# Fitting a nanobody to a Strongyloidea C6 domain

How does a binder grip a surface where greasy side chains, charged groups and exposed backbone lie side by side? That is the problem posed by this site, built mostly of strands, on a C6 domain-containing protein from Strongyloidea. Covering nonpolar atoms is generally favorable, but polar atoms stripped of water need new partners.

Target sequence: MSTLILLLSFLVYSVNTLPPKGCTSCLMVPVERHPHSGGFEVQKVIDAKGCFTQRLKCRGNKPNADTFVQFNQGSSGFLAHGEQEVKLECTNDGQWQFAHSGSESITVESMACLST

Starting nanobody: EVQLVESGGGLVQPGGSLRLSCAASGFISGIPMMAWYRQAPGKGRELVAGILRSVSHFYADSVKGRFTISRDNAKNTLYLQMNSLRPEDTAVYYCAAGKIYSSNGQFRNHWGQGTLVTVSS

Modelled complex:
């Protein structure tokens, strides 16, 4: 396809995908910065079902530091020895959810990465 | 489960000091995270200071150098010494204890009822 055809296809695709509610409608979850934030990386990708996912990798401030991923300004989270990664999935209602097998889903509105 | 009761809040003038206490109903020595949060009217809850594991203390930038977190395991009590108080420190202050409840490190905070700190002239 010519460069002009690609640009027009991209523009039409962008207009035609203006959002219905659904698992591609989620905005990025904010990651709060704190003085003791560890190093972190955030990615948004599309999963095999065509839905948005968001990954947060939370690194320690030093080797063997504990890491703490906090959801929703302290409501819940995960403590690990060393680096950890959490994955959120965008629901059909446009909400980010964290789920593990066999546990209740948590609707996530914010995250933080802390380190000892 | 752990019950948390805060005390020590009150009305104080700018530049003053208060010491908050958080009495726990059980042993706190094994709790991996204890912290103070605050919530001002119309704002979200924010982390003020915390102790991770037994020794890693941390503070929000807005309170560093003015506030000191500590705990007394023998008394099962967490403290927040607040010095050089400012009007923007006005909030309900909550004690939190993050207990692990699964093998993969998942925790939930247990919260106290909160204690009101008002800084105004």
């Amino acid at each position: 396809m010519s460069t002009l055809i690609l640009l027009l296809s991209f523009l039409v695709y962008s207009v035609n995908t203006l959002p219905p509610k659904g698992c591609t409608s989620c905005l990025m979850v904010p990651v709060e910065r704190h003085p003791h934030s560890g190093g972190f990386e955030v990615q948004k990708v599309i999963d095999a079902k065509g839905c948005f996912t968001q990954r947060l990798k939370c690194r320690g401030n030093k080797p063997n530091a504990d890491t703490f991923v906090q959801f929703n300004q302290g409501s819940s989270g995960f403590l690990a020895h060393g680096e950890q990664e959490v994955k959120l999935e965008c629901t059909n209602d446009g909400q980010w959810q964290f789920a593990h097998s066999g546990s209740e889903s948590i609707t996530v509105e914010s995250m933080a990465c802390l380190s000892t | 489960e752990v019950q948390l009761v805060e005390s020590g809040g009150g009305l104080v003038q700018p530049g003053g000091s208060l010491r908050l206490s958080c009495a726990a109903s059980g042993f706190i020595s094994g709790i991996p995270m204890m912290a103070w949060y605050r919530q001002a009217p119309g704002k979200g809850r924010e982390l003020v200071a915390g102790i991770l594991r037994s020794v890693s203390h941390f503070y929000a930038d807005s309170v560093k150098g003015r506030f000191t977190i500590s705990r007394d395991n023998a008394k099962n009590t967490l403290y927040l010494q607040m010095n050089s108080l400012r009007p923007e420190d006005t909030a309900v202050y909550y004690c939190a204890a993050g207990k692990i409840y699964s093998s993969n490190g998942q925790f939930r905070n247990h919260w106290g009822q909160g204690t009101l700190v008002t800084v105004s002239s």

All structures and effects on binding here come from computation, not experiment. Residues are numbered sequentially along each chain, without an antibody numbering scheme. Each step is compared with the reference, the best design so far.

## Step 1: Positions 33, 56 and 108

Problem: What's the likely effect of changing methionine 33 to arginine, serine 56 to isoleucine and arginine 108 to lysine?

Solution: Likely a large gain in binding. Met33 rests on the target's Phe68, whereas Arg33 hydrogen-bonds to target Gln70 and the backbone of Gln73 and Gly74. Position 56 moves from target Thr116 to His36, and Lys108 forms a salt bridge with target Glu104, which Arg108 only grazes. The credit cannot be divided, and all three substitutions enter the reference.

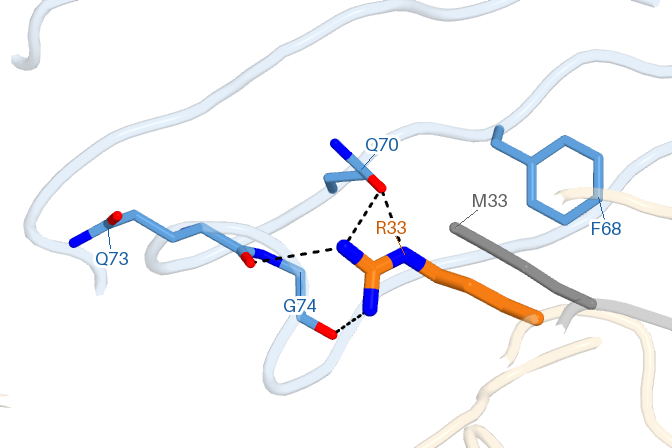
Methionine 33 to arginine, with the old side chain gray, the new one orange, and target Phe68, Gln70, Gln73 and Gly74 blue. Here and below, any dashes link polar atoms that lie close in one sampled model; the text counts only contacts that most of the models share.

## Step 2: Position 101

Problem: Which word describes the binding consequence of tyrosine 101 to proline?

Solution: Decline, predicted to be steep. Tyr101 lies against target Glu104 and hydrogen-bonds to it, while proline makes no lasting target contact. Its rigid ring may also distort the binder's CDR3 loop. Tyrosine stays.

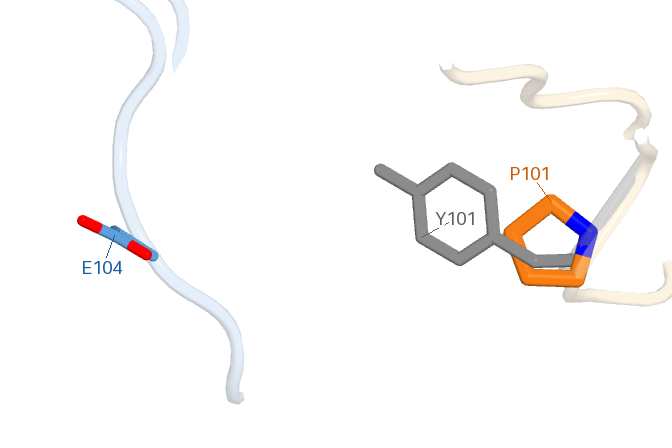
Tyrosine 101 to proline, beside target Glu104.

## Step 3: Positions 33, 53 and 107

Problem: Suppose we change arginine 33 to tyrosine, arginine 53 to alanine and phenylalanine 107 to tryptophan. Is that an upgrade?

Solution: No, a large predicted downgrade. Trp107 adds contact with target Gln70 and Gly74, but Arg33's hydrogen bonds disappear, as does Arg53's salt bridge to target Asp66. These polar losses plausibly outweigh the extra packing. The reference stands.

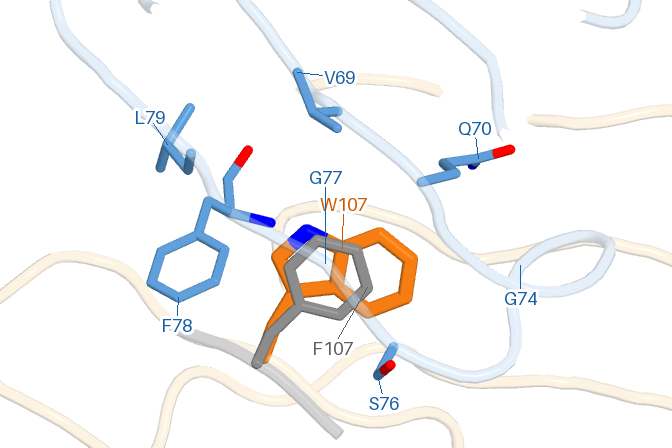
Phenylalanine 107 to tryptophan, near target Gln70, Gly74, Ser76, Gly77 and Phe78.

## Step 4: Positions 52, 106 and 109

Problem: Could leucine 52 to isoleucine, glutamine 106 to leucine and asparagine 109 to glutamine weaken the interaction?

Solution: Yes, together they likely weaken it. Ile52 keeps target Phe68 but loses Leu114. Leu106 touches target Phe78 and His100, yet positions 106 and 109 give up hydrogen bonds to the target backbone at Glu104 and Gly74, respectively. Any of these losses could matter, and no substitution is kept.

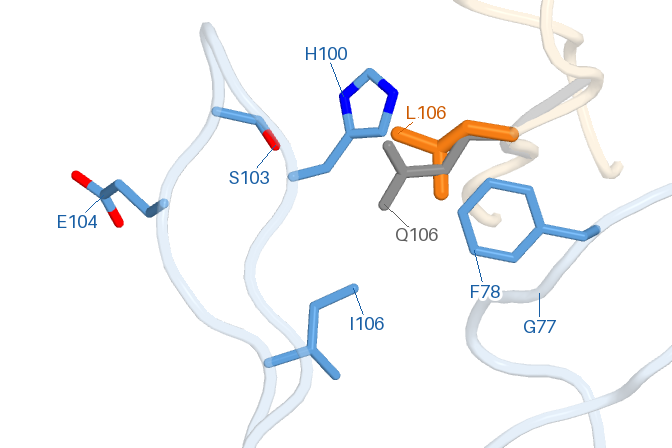
Glutamine 106 to leucine, near target Phe78, His100, Ser103 and Glu104.

## Step 5: Positions 53, 105 and 107

Problem: Does changing arginine 53 to phenylalanine, glycine 105 to phenylalanine and phenylalanine 107 to threonine impair binding?

Solution: Yes, predicted binding is severely impaired. The variant cannot be placed reliably, so its contacts are unknown. In the reference, which stays, Arg53 pairs with target Asp66, while Gly105 and Phe107 bond backbone to backbone with target Leu79 and Gly77.

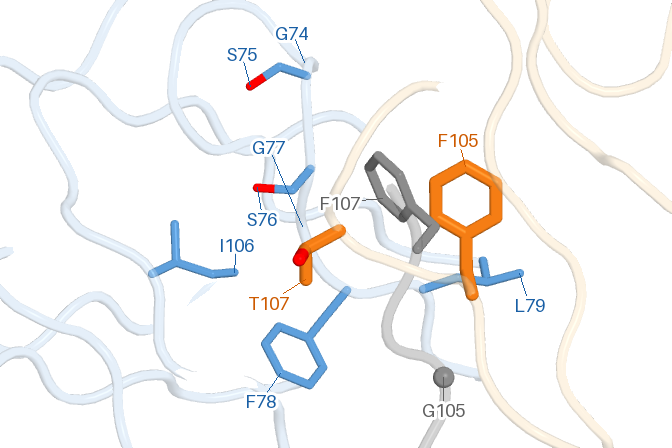
Phenylalanine 107 to threonine and glycine 105 to phenylalanine, overlaid on the reference pose near target Ser76, Gly77, Phe78 and Leu79.

## Step 6: Positions 33, 56 and 104

Problem: Is the interaction likely to be reinforced by arginine 33 to tyrosine, isoleucine 56 to valine and asparagine 104 to phenylalanine?

Solution: No, it is likely undermined badly. Val56 adds target Thr116, and Phe104 trades a hydrogen bond to target Ser103 for packing against Phe78, His100 and Ser103. Tyr33 still bonds to target Gln70 but lacks arginine's hold on the Gln73 and Gly74 backbone, one possible cause. The reference is unchanged.

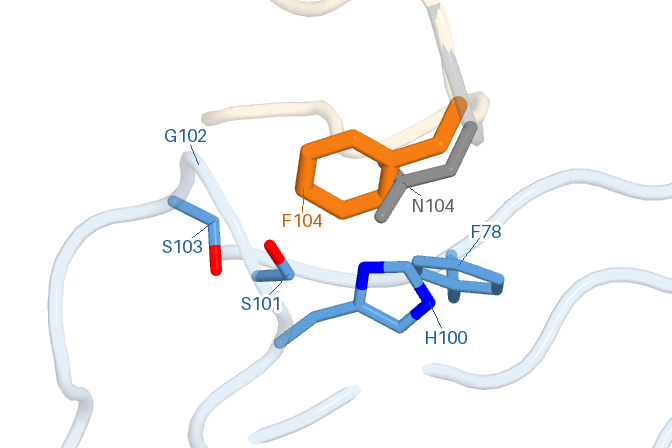
Asparagine 104 to phenylalanine, near target Phe78, His100 and Ser103.

## Step 7: Position 109

Problem: What's the likely effect of asparagine 109 to glutamine alone?

Solution: Likely a large loss in binding. Backbone pairing with target Ser75 survives, but the hydrogen bond to target Gly74 goes, as does that between binder Asn104 and target Ser103. Both side chains end in an amide, so glutamine's extra length probably fits poorly. Asparagine stays.

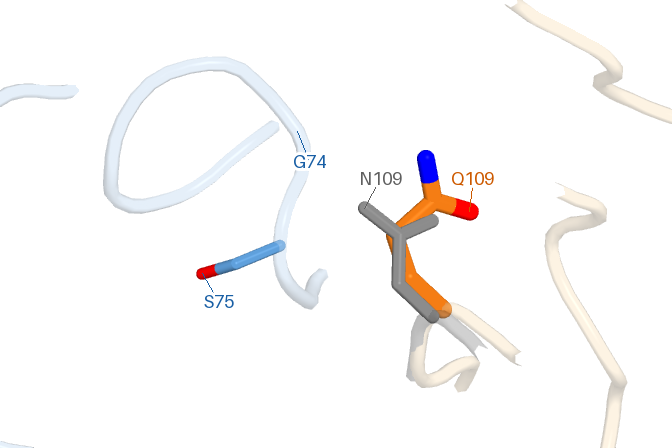
Asparagine 109 to glutamine, beside target Gly74 and Ser75.

## Step 8: Position 53

Problem: What does arginine 53 to phenylalanine mean for binding?

Solution: Decline, and a large one in the model. The ring touches more of the target, including Leu79 and Ser115, but cannot form arginine's salt bridge with Asp66. Covering a carboxylate without offering a partner is probably costly. Arginine stays.

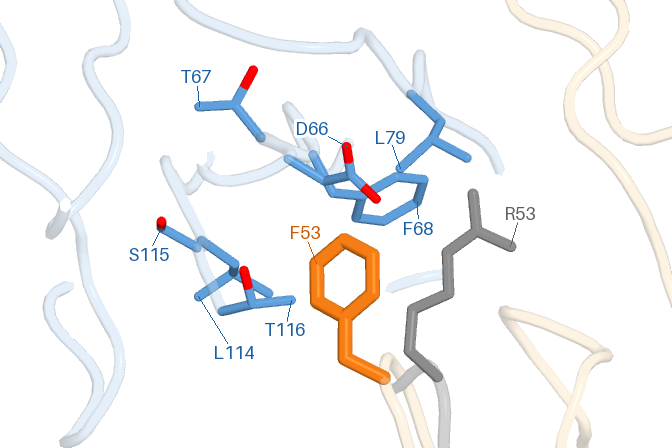
Arginine 53 to phenylalanine, among target Asp66, Phe68, Leu79, Ser115 and Thr116.

## Step 9: Positions 56, 104 and 109

Problem: Suppose we change isoleucine 56 to aspartate, asparagine 104 to lysine and asparagine 109 to histidine. Is that an upgrade?

Solution: No, a large computed downgrade. Asp56 still meets target His36, and position 104 switches its hydrogen bond from target Ser103 to His100. His109 bonds to target Gly74 but loses both packing and backbone pairing with Ser75, which may loosen the loop. None is carried forward.

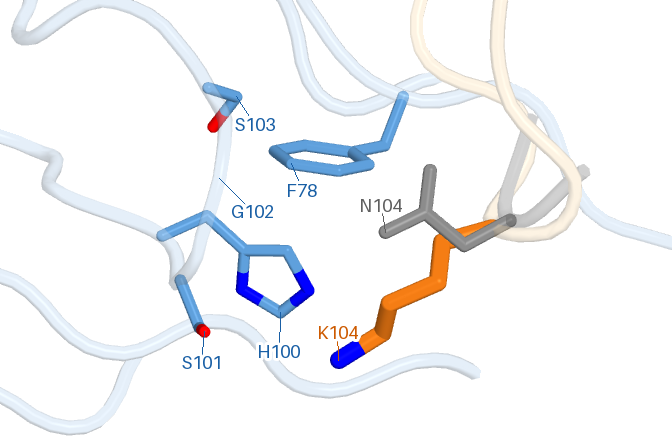
Asparagine 104 to lysine, near target Phe78, His100 and Ser103.

## Step 10: Position 107

Problem: Could phenylalanine 107 to arginine weaken the interaction?

Solution: Yes, it likely weakens it greatly. Phe107 lies across target Ser76, Gly77 and Phe78, whereas the arginine variant yields no trustworthy arrangement to inspect. A flexible, charged chain is presumably a poor replacement for a flat ring on this strand. Phenylalanine stays.

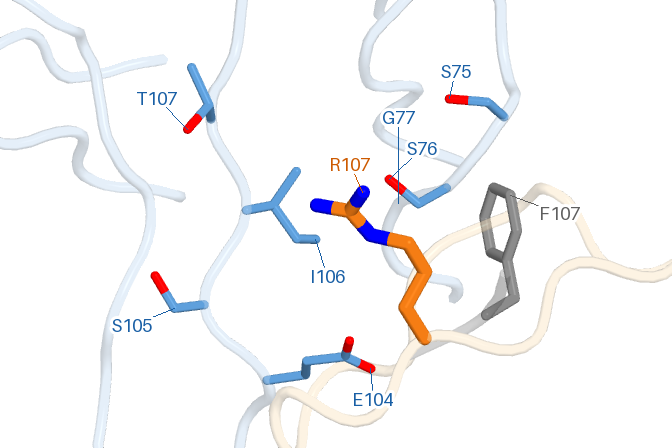
Phenylalanine 107 to arginine, overlaid on the reference pose near target Ser76, Gly77 and Glu104.

## Step 11: Position 101

Problem: Does tyrosine 101 to tryptophan impair binding?

Solution: Yes, modelled binding is impaired, though less than with proline. Tryptophan loses the hydrogen bond and packing with target Glu104 and finds no stable replacement. An aromatic ring alone seems insufficient, so tyrosine's shape and hydroxyl probably matter. The reference keeps it.

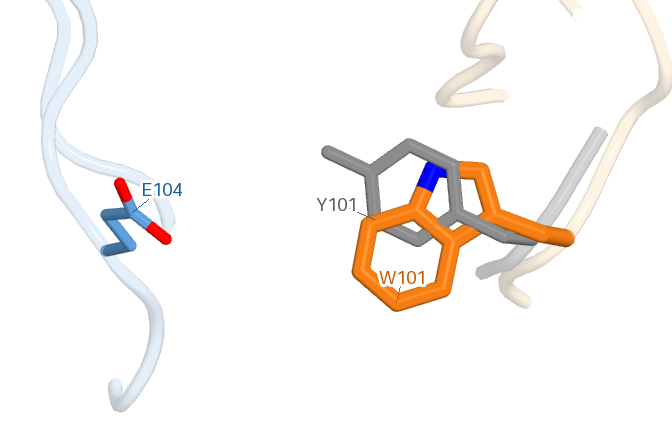
Tyrosine 101 to tryptophan, beside target Glu104.

## Step 12: Position 58

Problem: Is the interaction likely to be reinforced by phenylalanine 58 to leucine?

Solution: Yes, likely reinforced. Phe58 merely brushes target Gln70 and Leu114, while leucine settles against His34 and Leu114, suggesting that the smaller, branched shape fits better. Binder Asn109 loses its hydrogen bond to target Gly74, so that bond alone may not explain step 7. Leu58 joins the reference.

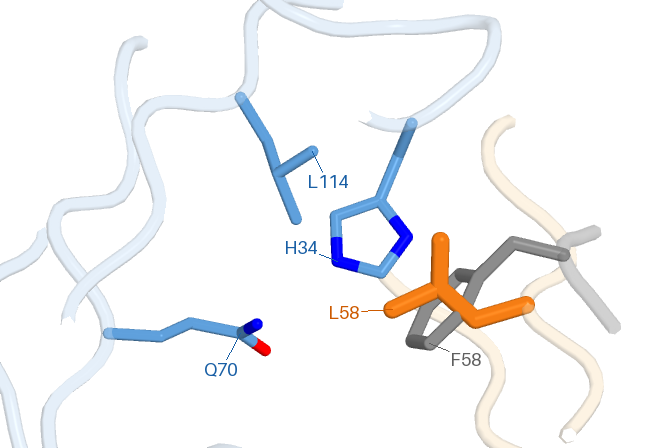
Phenylalanine 58 to leucine, near target His34, Gln70 and Leu114.

## Step 13: Positions 58, 104 and 106

Problem: What's the likely effect of leucine 58 to glycine, asparagine 104 to tyrosine and glutamine 106 to leucine?

Solution: Likely a large loss in binding. Tyr104 and Leu106 maintain contact with target Phe78, but glycine has no side chain to offer target His34 and Leu114. The binder also shifts, and its Arg33 loses the hydrogen bond to target Gln70. No single cause is isolated, and the reference stands.

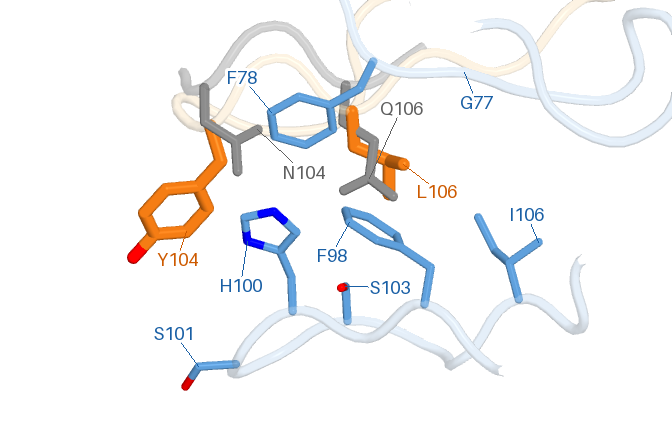
Glutamine 106 to leucine and asparagine 104 to tyrosine, near target Phe78 and His100.

## Step 14: Position 105

Problem: Which word sums up the binding consequence of glycine 105 to valine?

Solution: Decline, expected to be large. Valine keeps the backbone hydrogen bond with target Leu79 and adds packing there, while binder Asn104 loses touch with target Phe78. These contacts hardly explain the drop; perhaps the loop needs glycine's backbone freedom. Glycine stays.

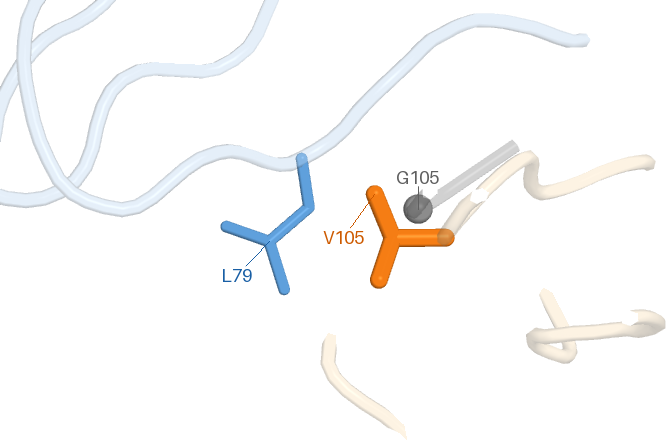
Glycine 105 to valine, beside target Leu79.

## Step 15: Position 106

Problem: Suppose we change glutamine 106 to phenylalanine. Is that an upgrade for binding?

Solution: Yes, a predicted upgrade. In the current reference, glutamine leans only on target Phe78; the ring also reaches target Ser76, His100 and Ile106. It appears to fill a largely nonpolar patch that leucine covers less fully in steps 4 and 13. Phe106 joins the reference.

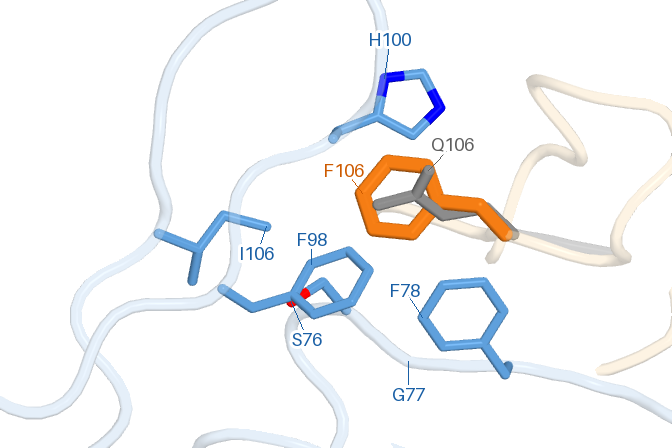
Glutamine 106 to phenylalanine, among target Ser76, Phe78, His100 and Ile106.

## Step 16: Position 104

Problem: Could asparagine 104 to threonine weaken the interaction?

Solution: Unlikely; it is expected to stay similar. Asn104 rests against target Phe78, while threonine only skims Phe78, Leu79 and His100. That packing apparently adds little here. The reference keeps asparagine.

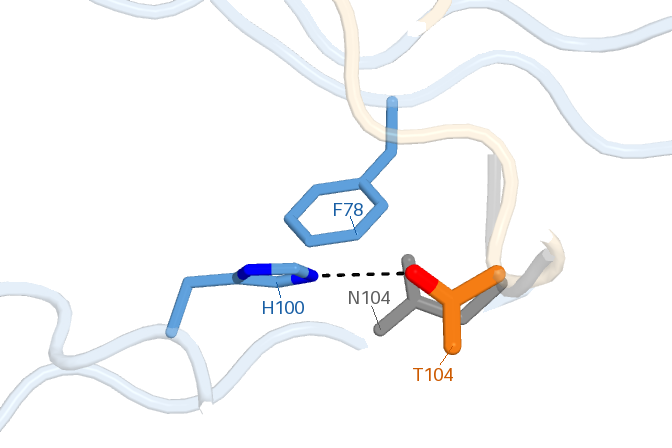
Asparagine 104 to threonine, near target Phe78 and His100.

## Step 17: Position 108

Problem: Does lysine 108 to glutamine impair binding?

Solution: No; predicted binding is left essentially intact. Glutamine keeps contact with target Ser76 but loses the salt bridge to target Glu104. That pairing may barely repay the cost of shedding water. Lysine remains in the reference.

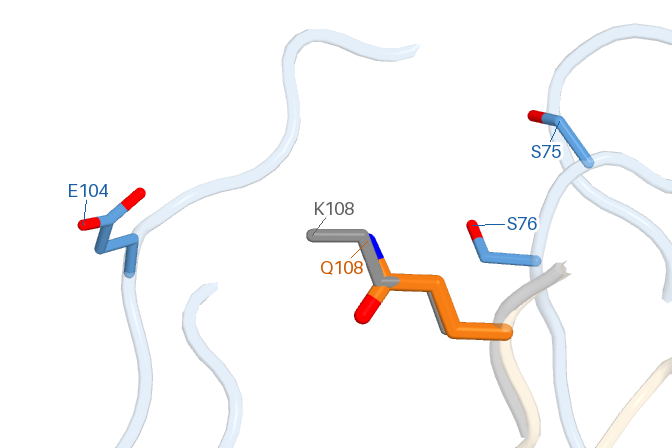
Lysine 108 to glutamine, near target Ser75, Ser76 and Glu104.

## Step 18: Position 107

Problem: Is the interaction likely to be reinforced by phenylalanine 107 to glutamine?

Solution: No, it is likely undermined severely. The backbone hydrogen bond with target Gly77 persists, but packing across Ser76, Gly77 and Phe78 vanishes, and binder Arg33 loses its bond to target Gln70. Backbone pairing seems insufficient without the ring. Phenylalanine stays.

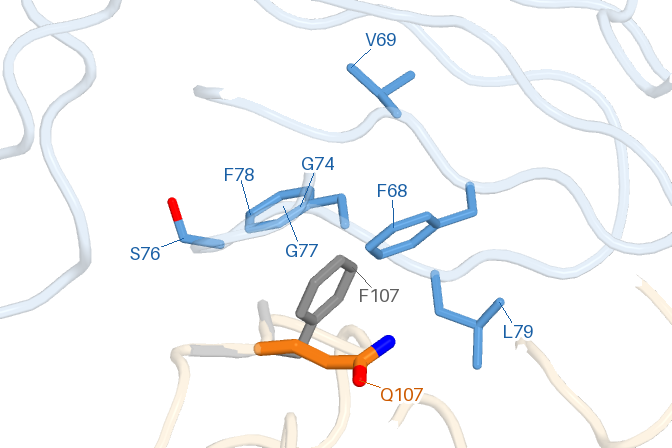
Phenylalanine 107 to glutamine, near target Ser76, Gly77 and Phe78.

## What this target wants

The best design carries Arg33, Ile56, Leu58, Phe106 and Lys108, and is predicted to bind far better than the start.

Final nanobody: EVQLVESGGGLVQPGGSLRLSCAASGFISGIPRMAWYRQAPGKGRELVAGILRSVIHLYADSVKGRFTISRDNAKNTLYLQMNSLRPEDTAVYYCAAGKIYSSNGFFKNHWGQGTLVTVSS

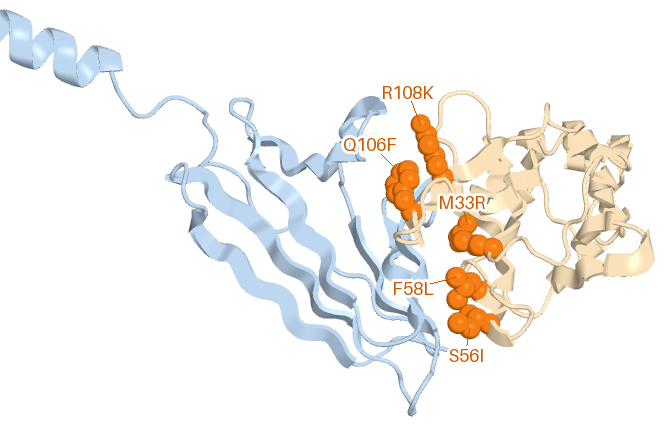
The final complex, with the target pale blue, the binder pale orange and side chains that differ from the start as orange spheres.

The predictions favor a CDR3 whose backbone, at Gly105, Phe107 and Asn109, pairs with the target strand at Leu79, Gly77 and Ser75. Along this loop they prefer glycine at 105, phenylalanines at 106 and 107 against target Phe78, the short amide of asparagine at 109, and tyrosine at 101 facing target Glu104.

Elsewhere on the binder, they favor arginine at 53 to pair with target Asp66 and leucine at 58 against target Leu114. Arginine at 33, bonding to target Gln70 and nearby backbone, also looks valuable, though it is only ever changed alongside other positions. Threonine at 104 and glutamine at 108 are tolerated.

The predictions argue against adding bulk at 105, lengthening 109, replacing tyrosine at 101, putting a polar chain at 107, or trading the charge at 53 for a ring. More contact alone is not rewarded: each side chain seems to need the shape and polarity of the patch it faces.